# Fitting a minibinder to a DNA repair methyltransferase

The surface this binder covers is a largely nonpolar stretch of helices, bordered by a proline-bearing strand and loop and a small acidic turn. It belongs to methylated-DNA--[protein]-cysteine S-methyltransferase from Alphaproteobacteria.

Target sequence: LSGPSRLHDLFIAQEAATPGEVRRRGAGMKLRWGWAPTPFGKGLFVMAERGLAGLAFSDGDDDSTFADMHRRFPAADWIRDDMAAQATALHAFAGGEGPLPVVLIGSPYHVQVWKALLRIPAGETATYGQVACWAGKPKAFQATGGAIGANPISLLIPCHRAIGKSGKLTGYHWGLARKAAILGMEAVAAAG

The 64-residue binder lays two helices against it.

Starting sequence: MSERERYLKRLKKIMNKAYVGMLIGFDKMYDKLPEEERKEFKKEAAKVIELFAEAMEELEELMQ

Structure prediction before any mutation:
């Protein structure tokens, strides 16, 4: 596979939510959400006004997957819109025009960890300790692991590229098999 | 062909290629796992394959 259809050619234009937006837990926000097919299975997409706010993959229990995401913004107005989800999936995975806008909604440290994860190139991995160092708190291993597990935008914020201290894959929120699948897909795409 | 139709065809090609990568990823992870974790991993991998197949079916419906 060559050219713009490769998965990791996507550019992300990220923006962090304000402290007020985080405190409100979604109050005053309209979130469009829906399901769309992706190379990694059926994805739950959550779109805020300024960009994608969430992406999760169903493990066969769609209600549990939605509930997990809903807990992040329980005060928001959730509007089902599978067409918007499909358009976002096509932009992200089928080579849409221009950068994909995303909004990072989390504590200041969570945002720093998610930005640090974005520094890991496709096809490579980093330890939780390395991510903590890049996020500015090299001794905060547990807090960094918590932030990695709280990643609201699976795949695009590449928490699957973070591994435990001994190389173990424990703690990956979306399951070891899905993490292995994603890493394999990225390695094949990188080889080109 | 509409822009949407073009992107759906491209997504299908990407998903077909991703399937090969998925299988390679499973094989590599299986080899790294302790023996006692391998049986559960194989069950999880089979479920991921099933979920991938469901996603492909959905994509094909969108392309009709």
């Amino acid at each position: 596979l060559s050219g713009p259809s490769r998965l990791h050619d996507l550019f992300i234009a990220q923006e962090a939510a304000t402290p007020g937006e985080v405190r409100r837990r979604g109050a005053g926000m309209k979130l469009r959400w829906g399901w769309a097919p992706t190379p990694f299975g059926k994805g739950l997409f959550v779109m805020a006004e300024r960009g994608l706010a969430g992406l999760a993959f169903s493990d066969g229990d769609d209600d549990s997957t939605f509930a997990d995401m809903h807990r992040r913004f329980p005060a928001a107005d959730w509007i089902r819109d599978d067409m918007a989800a499909q358009a976002t999936a096509l932009h992200a995975f089928a080579g849409g025009e221009g950068p994909l806008p995303v909004v990072l909604i989390g504590s200041p440290y969570h945002v720093q960890v998610w930005k640090a994860l974005l520094r890991i190139p496709a096809g490579e991995t980093a330890t939780y300790g390395q991510v903590a160092c890049w996020a500015g708190k090299p001794k905060a291993f547990q807090a960094t692991g918590g932030a990695i597990g709280a990643n609201p935008i699976s795949l695009l914020i590449p928490c699957h590229r973070a591994i435990g201290k001994s190389g173990k894959l424990t703690g990956y929120h979306w399951g070891l098999a899905r993490k292995a699948a994603i890493l394999g897909m990225e390695a094949v795409a990188a080889a080109g | 062909m509409s822009e949407r139709e073009r992107y759906l065809k491209r997504l299908k090609k990407i998903m077909n290629k991703a399937y090969v990568g998925m299988l390679i990823g499973f094989d590599k992870m299986y080899d790294k796992l302790p023996e006692e974790e391998r049986k559960e991993f194989k069950k999880e991998a089979a479920k991921v394959i099933e979920l991938f197949a469901e996603a492909m079916e959905e994509l094909e419906e969108l392309m009709q």

The binding verdicts come from rating predicted interfaces, so structures and outcomes alike are computed, not measured. Each round makes one or more swaps in the reference, the best design so far, and compares the result with it.

## Round 1: p.Tyr19Phe

Would p.Tyr19Phe hurt how this binder sticks to the target?

Prediction: Yes, it should hurt.

The swap removes a hydroxyl from the binder's first helix, where neither ring touches the target steadily. Elsewhere, binder Glu58 trades packing on target Pro37 for a salt bridge with target Lys42. These contacts offer no clear explanation.

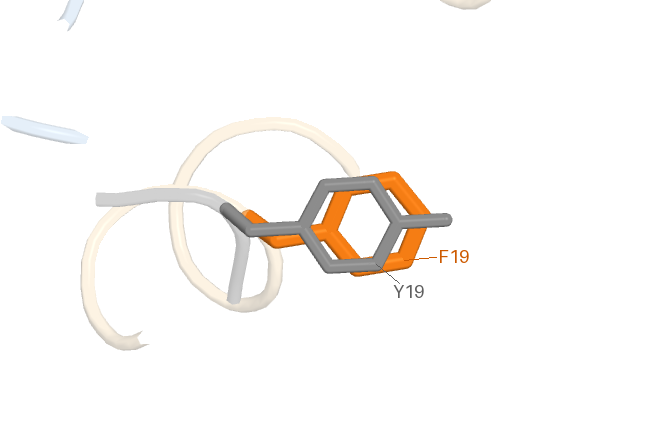
The p.Tyr19Phe site, with the old side chain gray, the new one orange and no target residue (blue in other close-ups) near enough to draw. Dashes in these pictures mark polar contacts in a single prediction; the description keeps to bonds found in a majority of the models.

## Round 2: p.Leu8Phe + p.Met29Leu

Should you expect p.Leu8Phe + p.Met29Leu to boost binding?

Prediction: No, expect a steep decline.

In the reference's first helix, Leu8 rests on target Leu90, while Met29 reaches target Leu169 and Ala180. The variant has no reliable modelled placement. A bulkier ring or the loss of methionine's flexible reach could be responsible, but the pair cannot be separated.

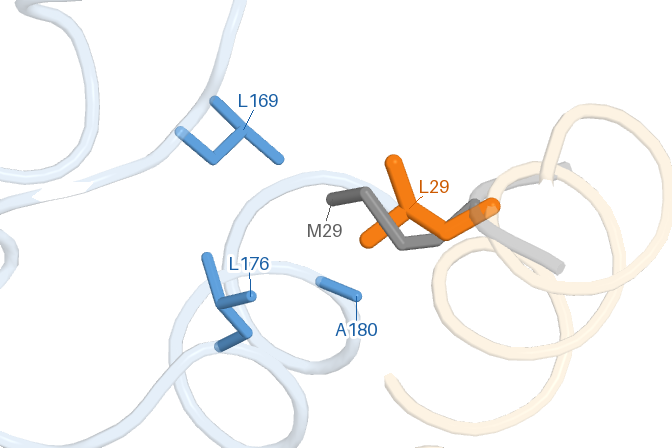
The p.Met29Leu swap overlaid on the reference pose, beside target Leu169, Leu176 and Ala180.

## Round 3: p.Gly21Arg

True or false: p.Gly21Arg would impair recognition of the target?

Prediction: True, and severely.

Binder Gly21, in the first helix, just grazes target Ala181, Gly184, Met185 and Val188. With arginine, no convincing complex emerges. The helices probably lie too close here to admit a long, charged side chain.

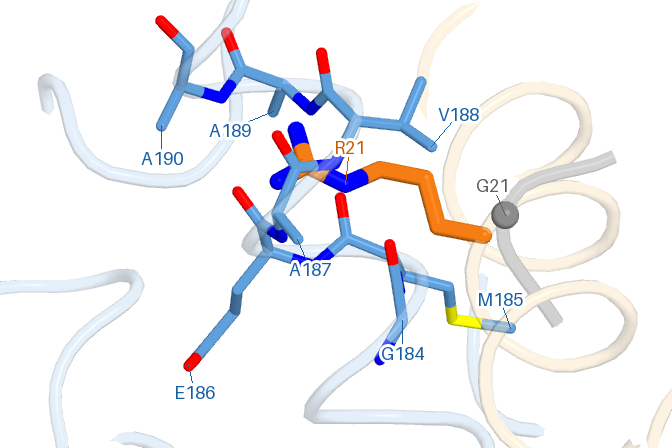
The p.Gly21Arg swap overlaid on the reference pose, near target Gly184, Met185 and Val188.

## Round 4: p.Glu3Lys + p.Phe26Leu

For binding, is p.Glu3Lys + p.Phe26Leu an upgrade or a downgrade?

Prediction: An upgrade, and the variant becomes the reference.

Near the binder's N-terminus, Glu3 has no lasting partner, whereas Lys3 forms a salt bridge with target Glu97. Further along that helix, Leu26 covers target Ala177 and Ala181 as phenylalanine does. Binder Phe52 also gains target Met185, while binder Phe41 loses target Ala180. Either charge pairing or repacking could supply the benefit.

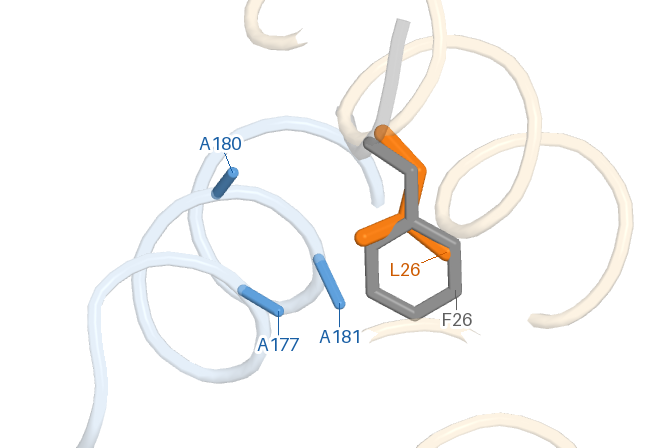
The p.Phe26Leu swap facing target Ala177, Ala180 and Ala181.

## Round 5: p.Tyr7Gln

Is p.Tyr7Gln an improvement over the reference?

Prediction: Yes, an improvement, and it carries forward.

Both side chains lean from the first helix onto target Leu90, so the contacts leave the gain unexplained. The aromatic ring, at least, appears dispensable.

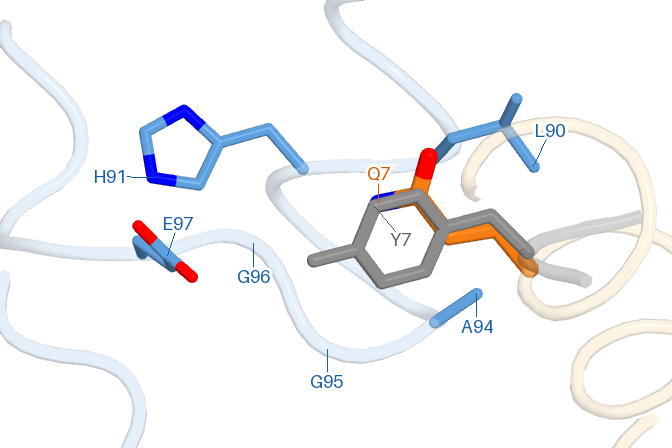
The p.Tyr7Gln swap near target Leu90, Ala94 and Glu97.

## Round 6: p.Met15Leu

Would p.Met15Leu weaken the binder's hold?

Prediction: Yes, badly.

Binder Met15, midway along the first helix, lies against target Thr38 and Pro39. The leucine variant finds no dependable pose. Both residues are nonpolar, so shape probably matters: unbranched methionine may follow this loop in a way that forked leucine cannot.

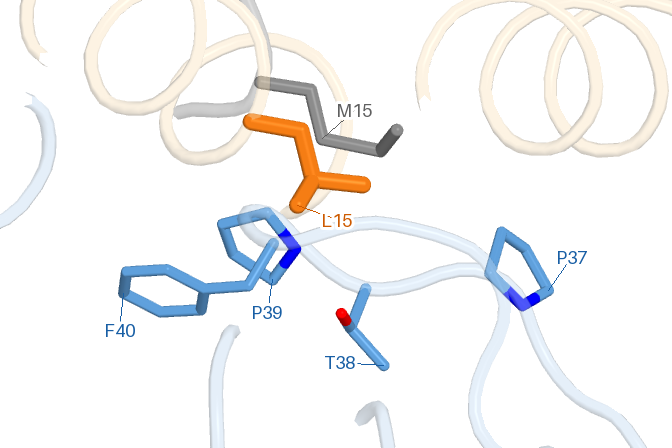
The p.Met15Leu swap overlaid on the reference pose, beside target Pro37 through Phe40.

## Round 7: p.Ala55Ile

Should you expect tighter binding from p.Ala55Ile?

Prediction: No, expect a large drop.

Ala55, in the binder's second helix, sits against target Gly41 and Lys42. Isoleucine touches target Pro37 and Gly41, but binder Ala18, Leu51 and Leu59 lose their packing on target Pro39, Asp59 and Pro37, respectively. The extra bulk seems to prop the surfaces apart.

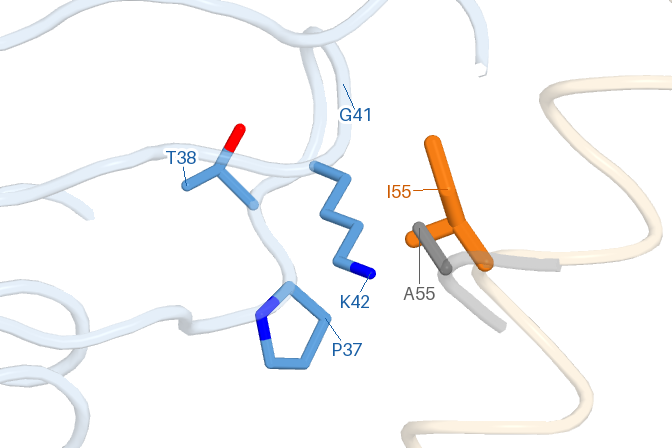
The p.Ala55Ile swap beside target Pro37, Thr38, Gly41 and Lys42.

## Round 8: p.Gly21Val + p.Leu51His

Is it true that p.Gly21Val + p.Leu51His would impair recognition?

Prediction: True, recognition would suffer greatly.

Binder Val21 turns glycine's light touch into packing on target Met185 and Val188. In the second helix, Leu51 rests on target Asp59, while His51 packs on target Asp59 and Gly60 and hydrogen-bonds to the backbone from Ser58 to Gly60. Binder Met15 gains target Pro37, but binder Met29 loses target Leu176 and binder Phe52 loses target Met185.

New contacts need not mean a better fit. Crowding at position 21 would agree with round 3, though histidine may also contribute.

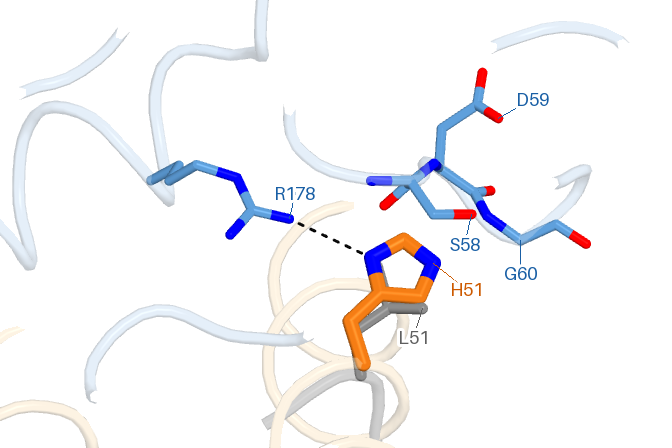
The p.Leu51His swap beside target Ser58, Asp59, Gly60 and Arg178.

## Round 9: p.Phe41Ile + p.Glu44Ile

Does p.Phe41Ile + p.Glu44Ile count as an upgrade or a downgrade for binding?

Prediction: A major downgrade.

In the reference's second helix, Phe41 covers target Leu176 and Ala177, and Glu44 only brushes that alanine. The variant's position on the target is uncertain. Isoleucine may lack the ring's reach, or the added nonpolar residue may disturb the helix's packing.

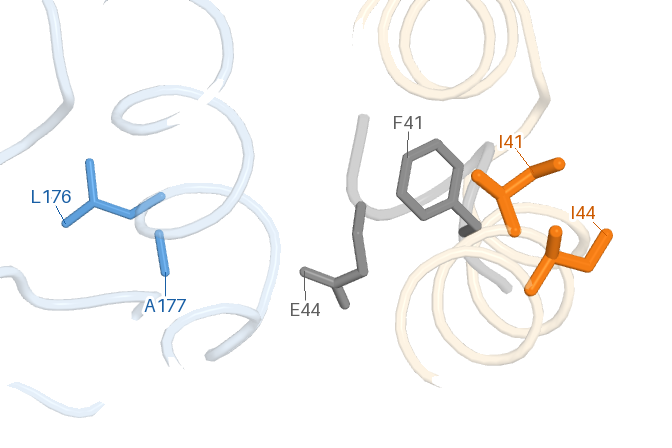
The p.Phe41Ile + p.Glu44Ile swaps near target Leu176 and Ala177.

## Round 10: p.Ala55Gln

Does p.Ala55Gln improve on the reference?

Prediction: No, it is a step backward.

Glutamine keeps alanine's contacts with target Gly41 and Lys42, adds target Pro37 and hydrogen-bonds to the Lys42 backbone. Yet binder Ala18 again loses target Pro39. Flexible glutamine costs less than isoleucine, but both results suggest that space is tight.

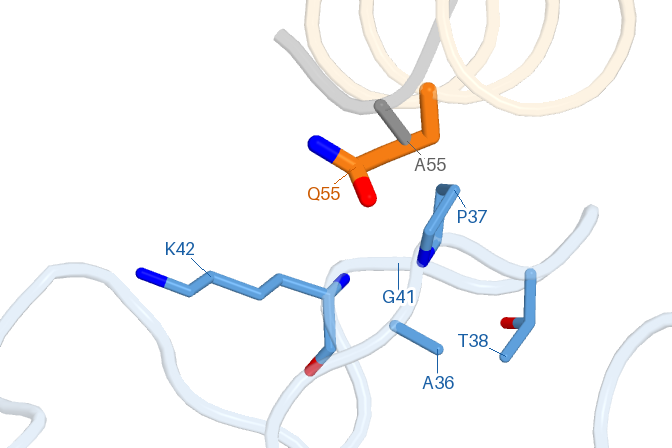
The p.Ala55Gln swap beside target Pro37, Gly41 and Lys42.

## Round 11: p.Leu11Met

Would p.Leu11Met hurt binding?

Prediction: No, likely no real effect, so leucine stays.

Leu11, in the binder's first helix, spans target Pro39 and Leu90. Methionine keeps both and also reaches target Ala89, Phe93 and Ala94. The cost of ordering a more flexible chain may offset that wider coverage.

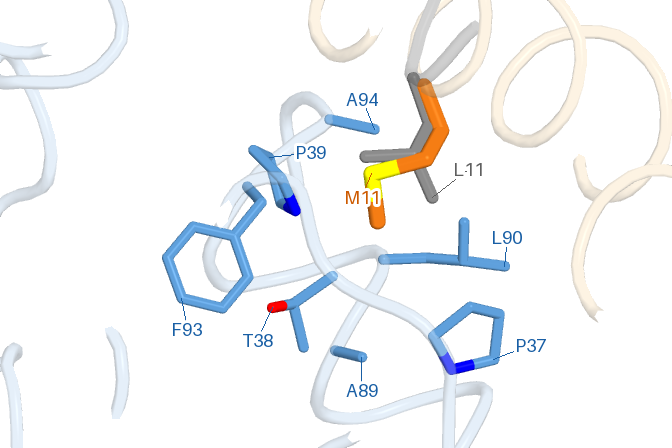
The p.Leu11Met swap among target Pro39, Ala89, Leu90, Phe93 and Ala94.

## Round 12: p.Leu8Gln + p.Phe41Met

Is a boost in binding likely from p.Leu8Gln + p.Phe41Met?

Prediction: No, expect a sharp decline.

Binder Gln8 gives up leucine's contact with target Leu90, and binder Met41 keeps target Ala177 but misses Leu176. Nearby, binder Arg4 loses its hydrogen bond to target Gln86, binder Gln7 leaves target Leu90, and binder Leu11 shifts from target Pro39 toward Ala94. Binder Met29 and Ala55 pick up target Ala177 and Pro39, respectively. Thinner nonpolar packing at either swapped site could be the cause.

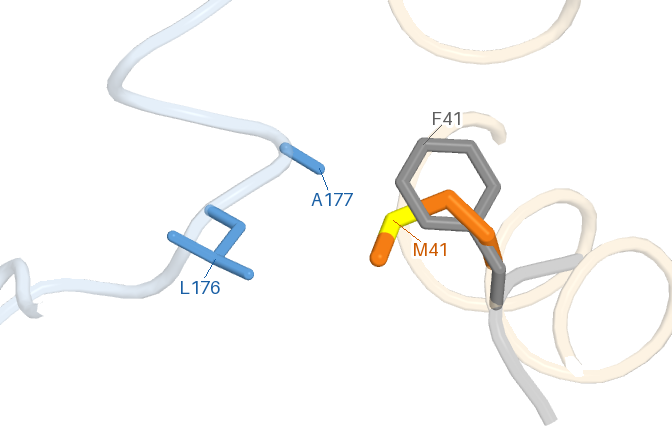
The p.Phe41Met swap facing target Leu176 and Ala177.

## Round 13: p.Gln7Leu + p.Glu58Met

True or false: p.Gln7Leu + p.Glu58Met would impair recognition?

Prediction: False; recognition would improve, making this the new reference.

Binder Leu7 keeps glutamine's contact with target Leu90 and adds target Ala94. Late in the binder's second helix, Glu58 packs only on target Pro37, whereas Met58 also spreads over target Trp35, Ala36 and Lys42. Both swaps plausibly bury more nonpolar surface, though neither can be credited alone.

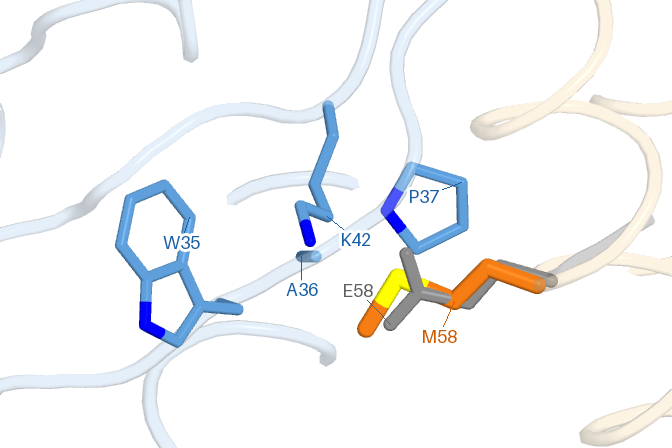
The p.Glu58Met swap beside target Trp35, Ala36, Pro37 and Lys42.

## Round 14: p.Ala45Ile

For binding, is p.Ala45Ile an upgrade or a downgrade?

Prediction: Neither; it is a sideways move, and alanine stays.

At this second-helix position, both residues merely skim target Ala177. Binder Glu44 gains a hydrogen bond to that alanine's backbone while binder Phe52 loses target Met185, changes that may roughly cancel.

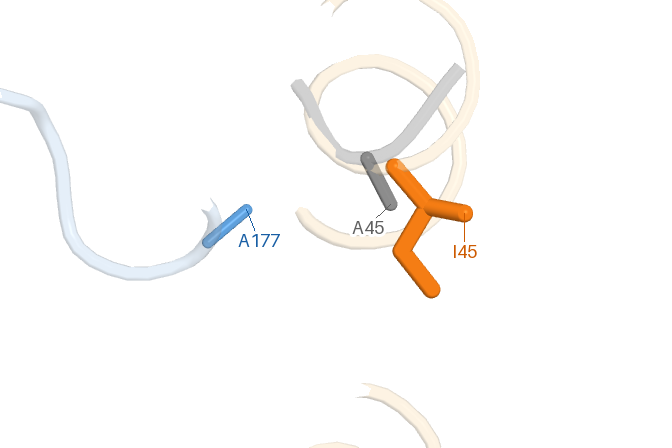
The p.Ala45Ile swap near target Ala177.

## Round 15: p.Ala18Leu + p.Leu59Gly

Is p.Ala18Leu + p.Leu59Gly an improvement over the reference?

Prediction: No, it is a setback.

In the binder's first helix, Ala18 nestles against target Pro39 and Met185. Leucine keeps Met185 but exchanges Pro39 for target Phe40 and Ala189. In the second helix, Gly59 scarcely reaches target Pro37, which Leu59 covers. Lost proline packing at either site, or glycine's tendency to loosen helices, could explain the decline.

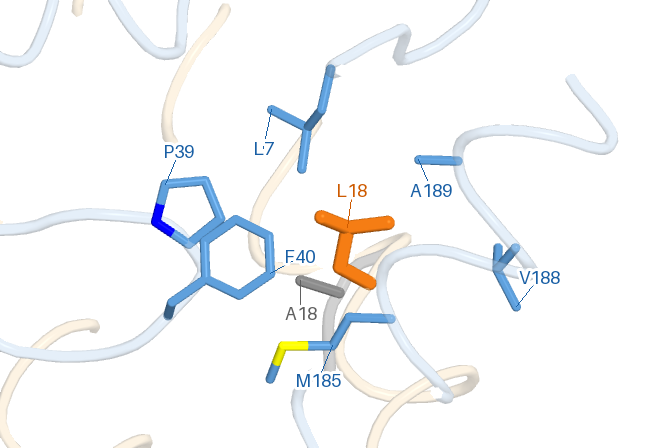
The p.Ala18Leu swap among target Pro39, Phe40, Met185 and Ala189.

## What this target wants

The best design comes from round 13 and differs from the start by p.Glu3Lys + p.Tyr7Leu + p.Phe26Leu + p.Glu58Met. Its interface is modelled with confidence, and its predicted binding is far better than the starting design's.

Final sequence: MSKRERLLKRLKKIMNKAYVGMLIGLDKMYDKLPEEERKEFKKEAAKVIELFAEAMEMLEELMQ

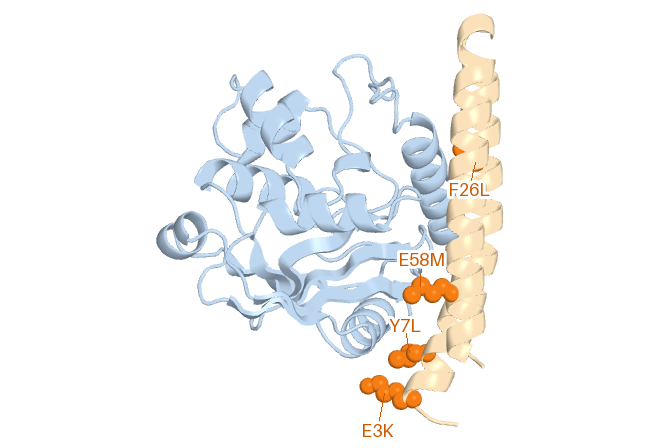
The final complex, with the target pale blue, the binder pale orange and side chains that differ from the start as orange spheres.

The predictions favor a close, mostly nonpolar fit. Around target Leu90 and Ala94, they favor leucines at binder positions 7 and 8 and leucine or methionine at 11, flanked by binder Arg4 and Arg10 hydrogen-bonding to target Gln86 and the Ala94 backbone. Binder Lys3 belongs to a successful pair of swaps, but its salt bridge does not persist in the final model.

Along target Trp35 through Lys42, the preferred binder residues are flexible Met15 and Met58, supported by Ile14, Phe52, Leu59 and Leu62. The target helix from Leu176 to Met185 is covered by binder Met22, Leu26, Met29, Val48 and aromatic Phe41, although swaps at 29 and 41 are tested only in pairs.

Where the surfaces meet closely, the predictions favor small binder residues: Gly21, Ala55 and, less certainly, Ala18. They argue against enlarging these, replacing binder Met15 with leucine, removing the hydroxyl of binder Tyr19, or gaining a local hydrogen bond at the expense of the surrounding packing.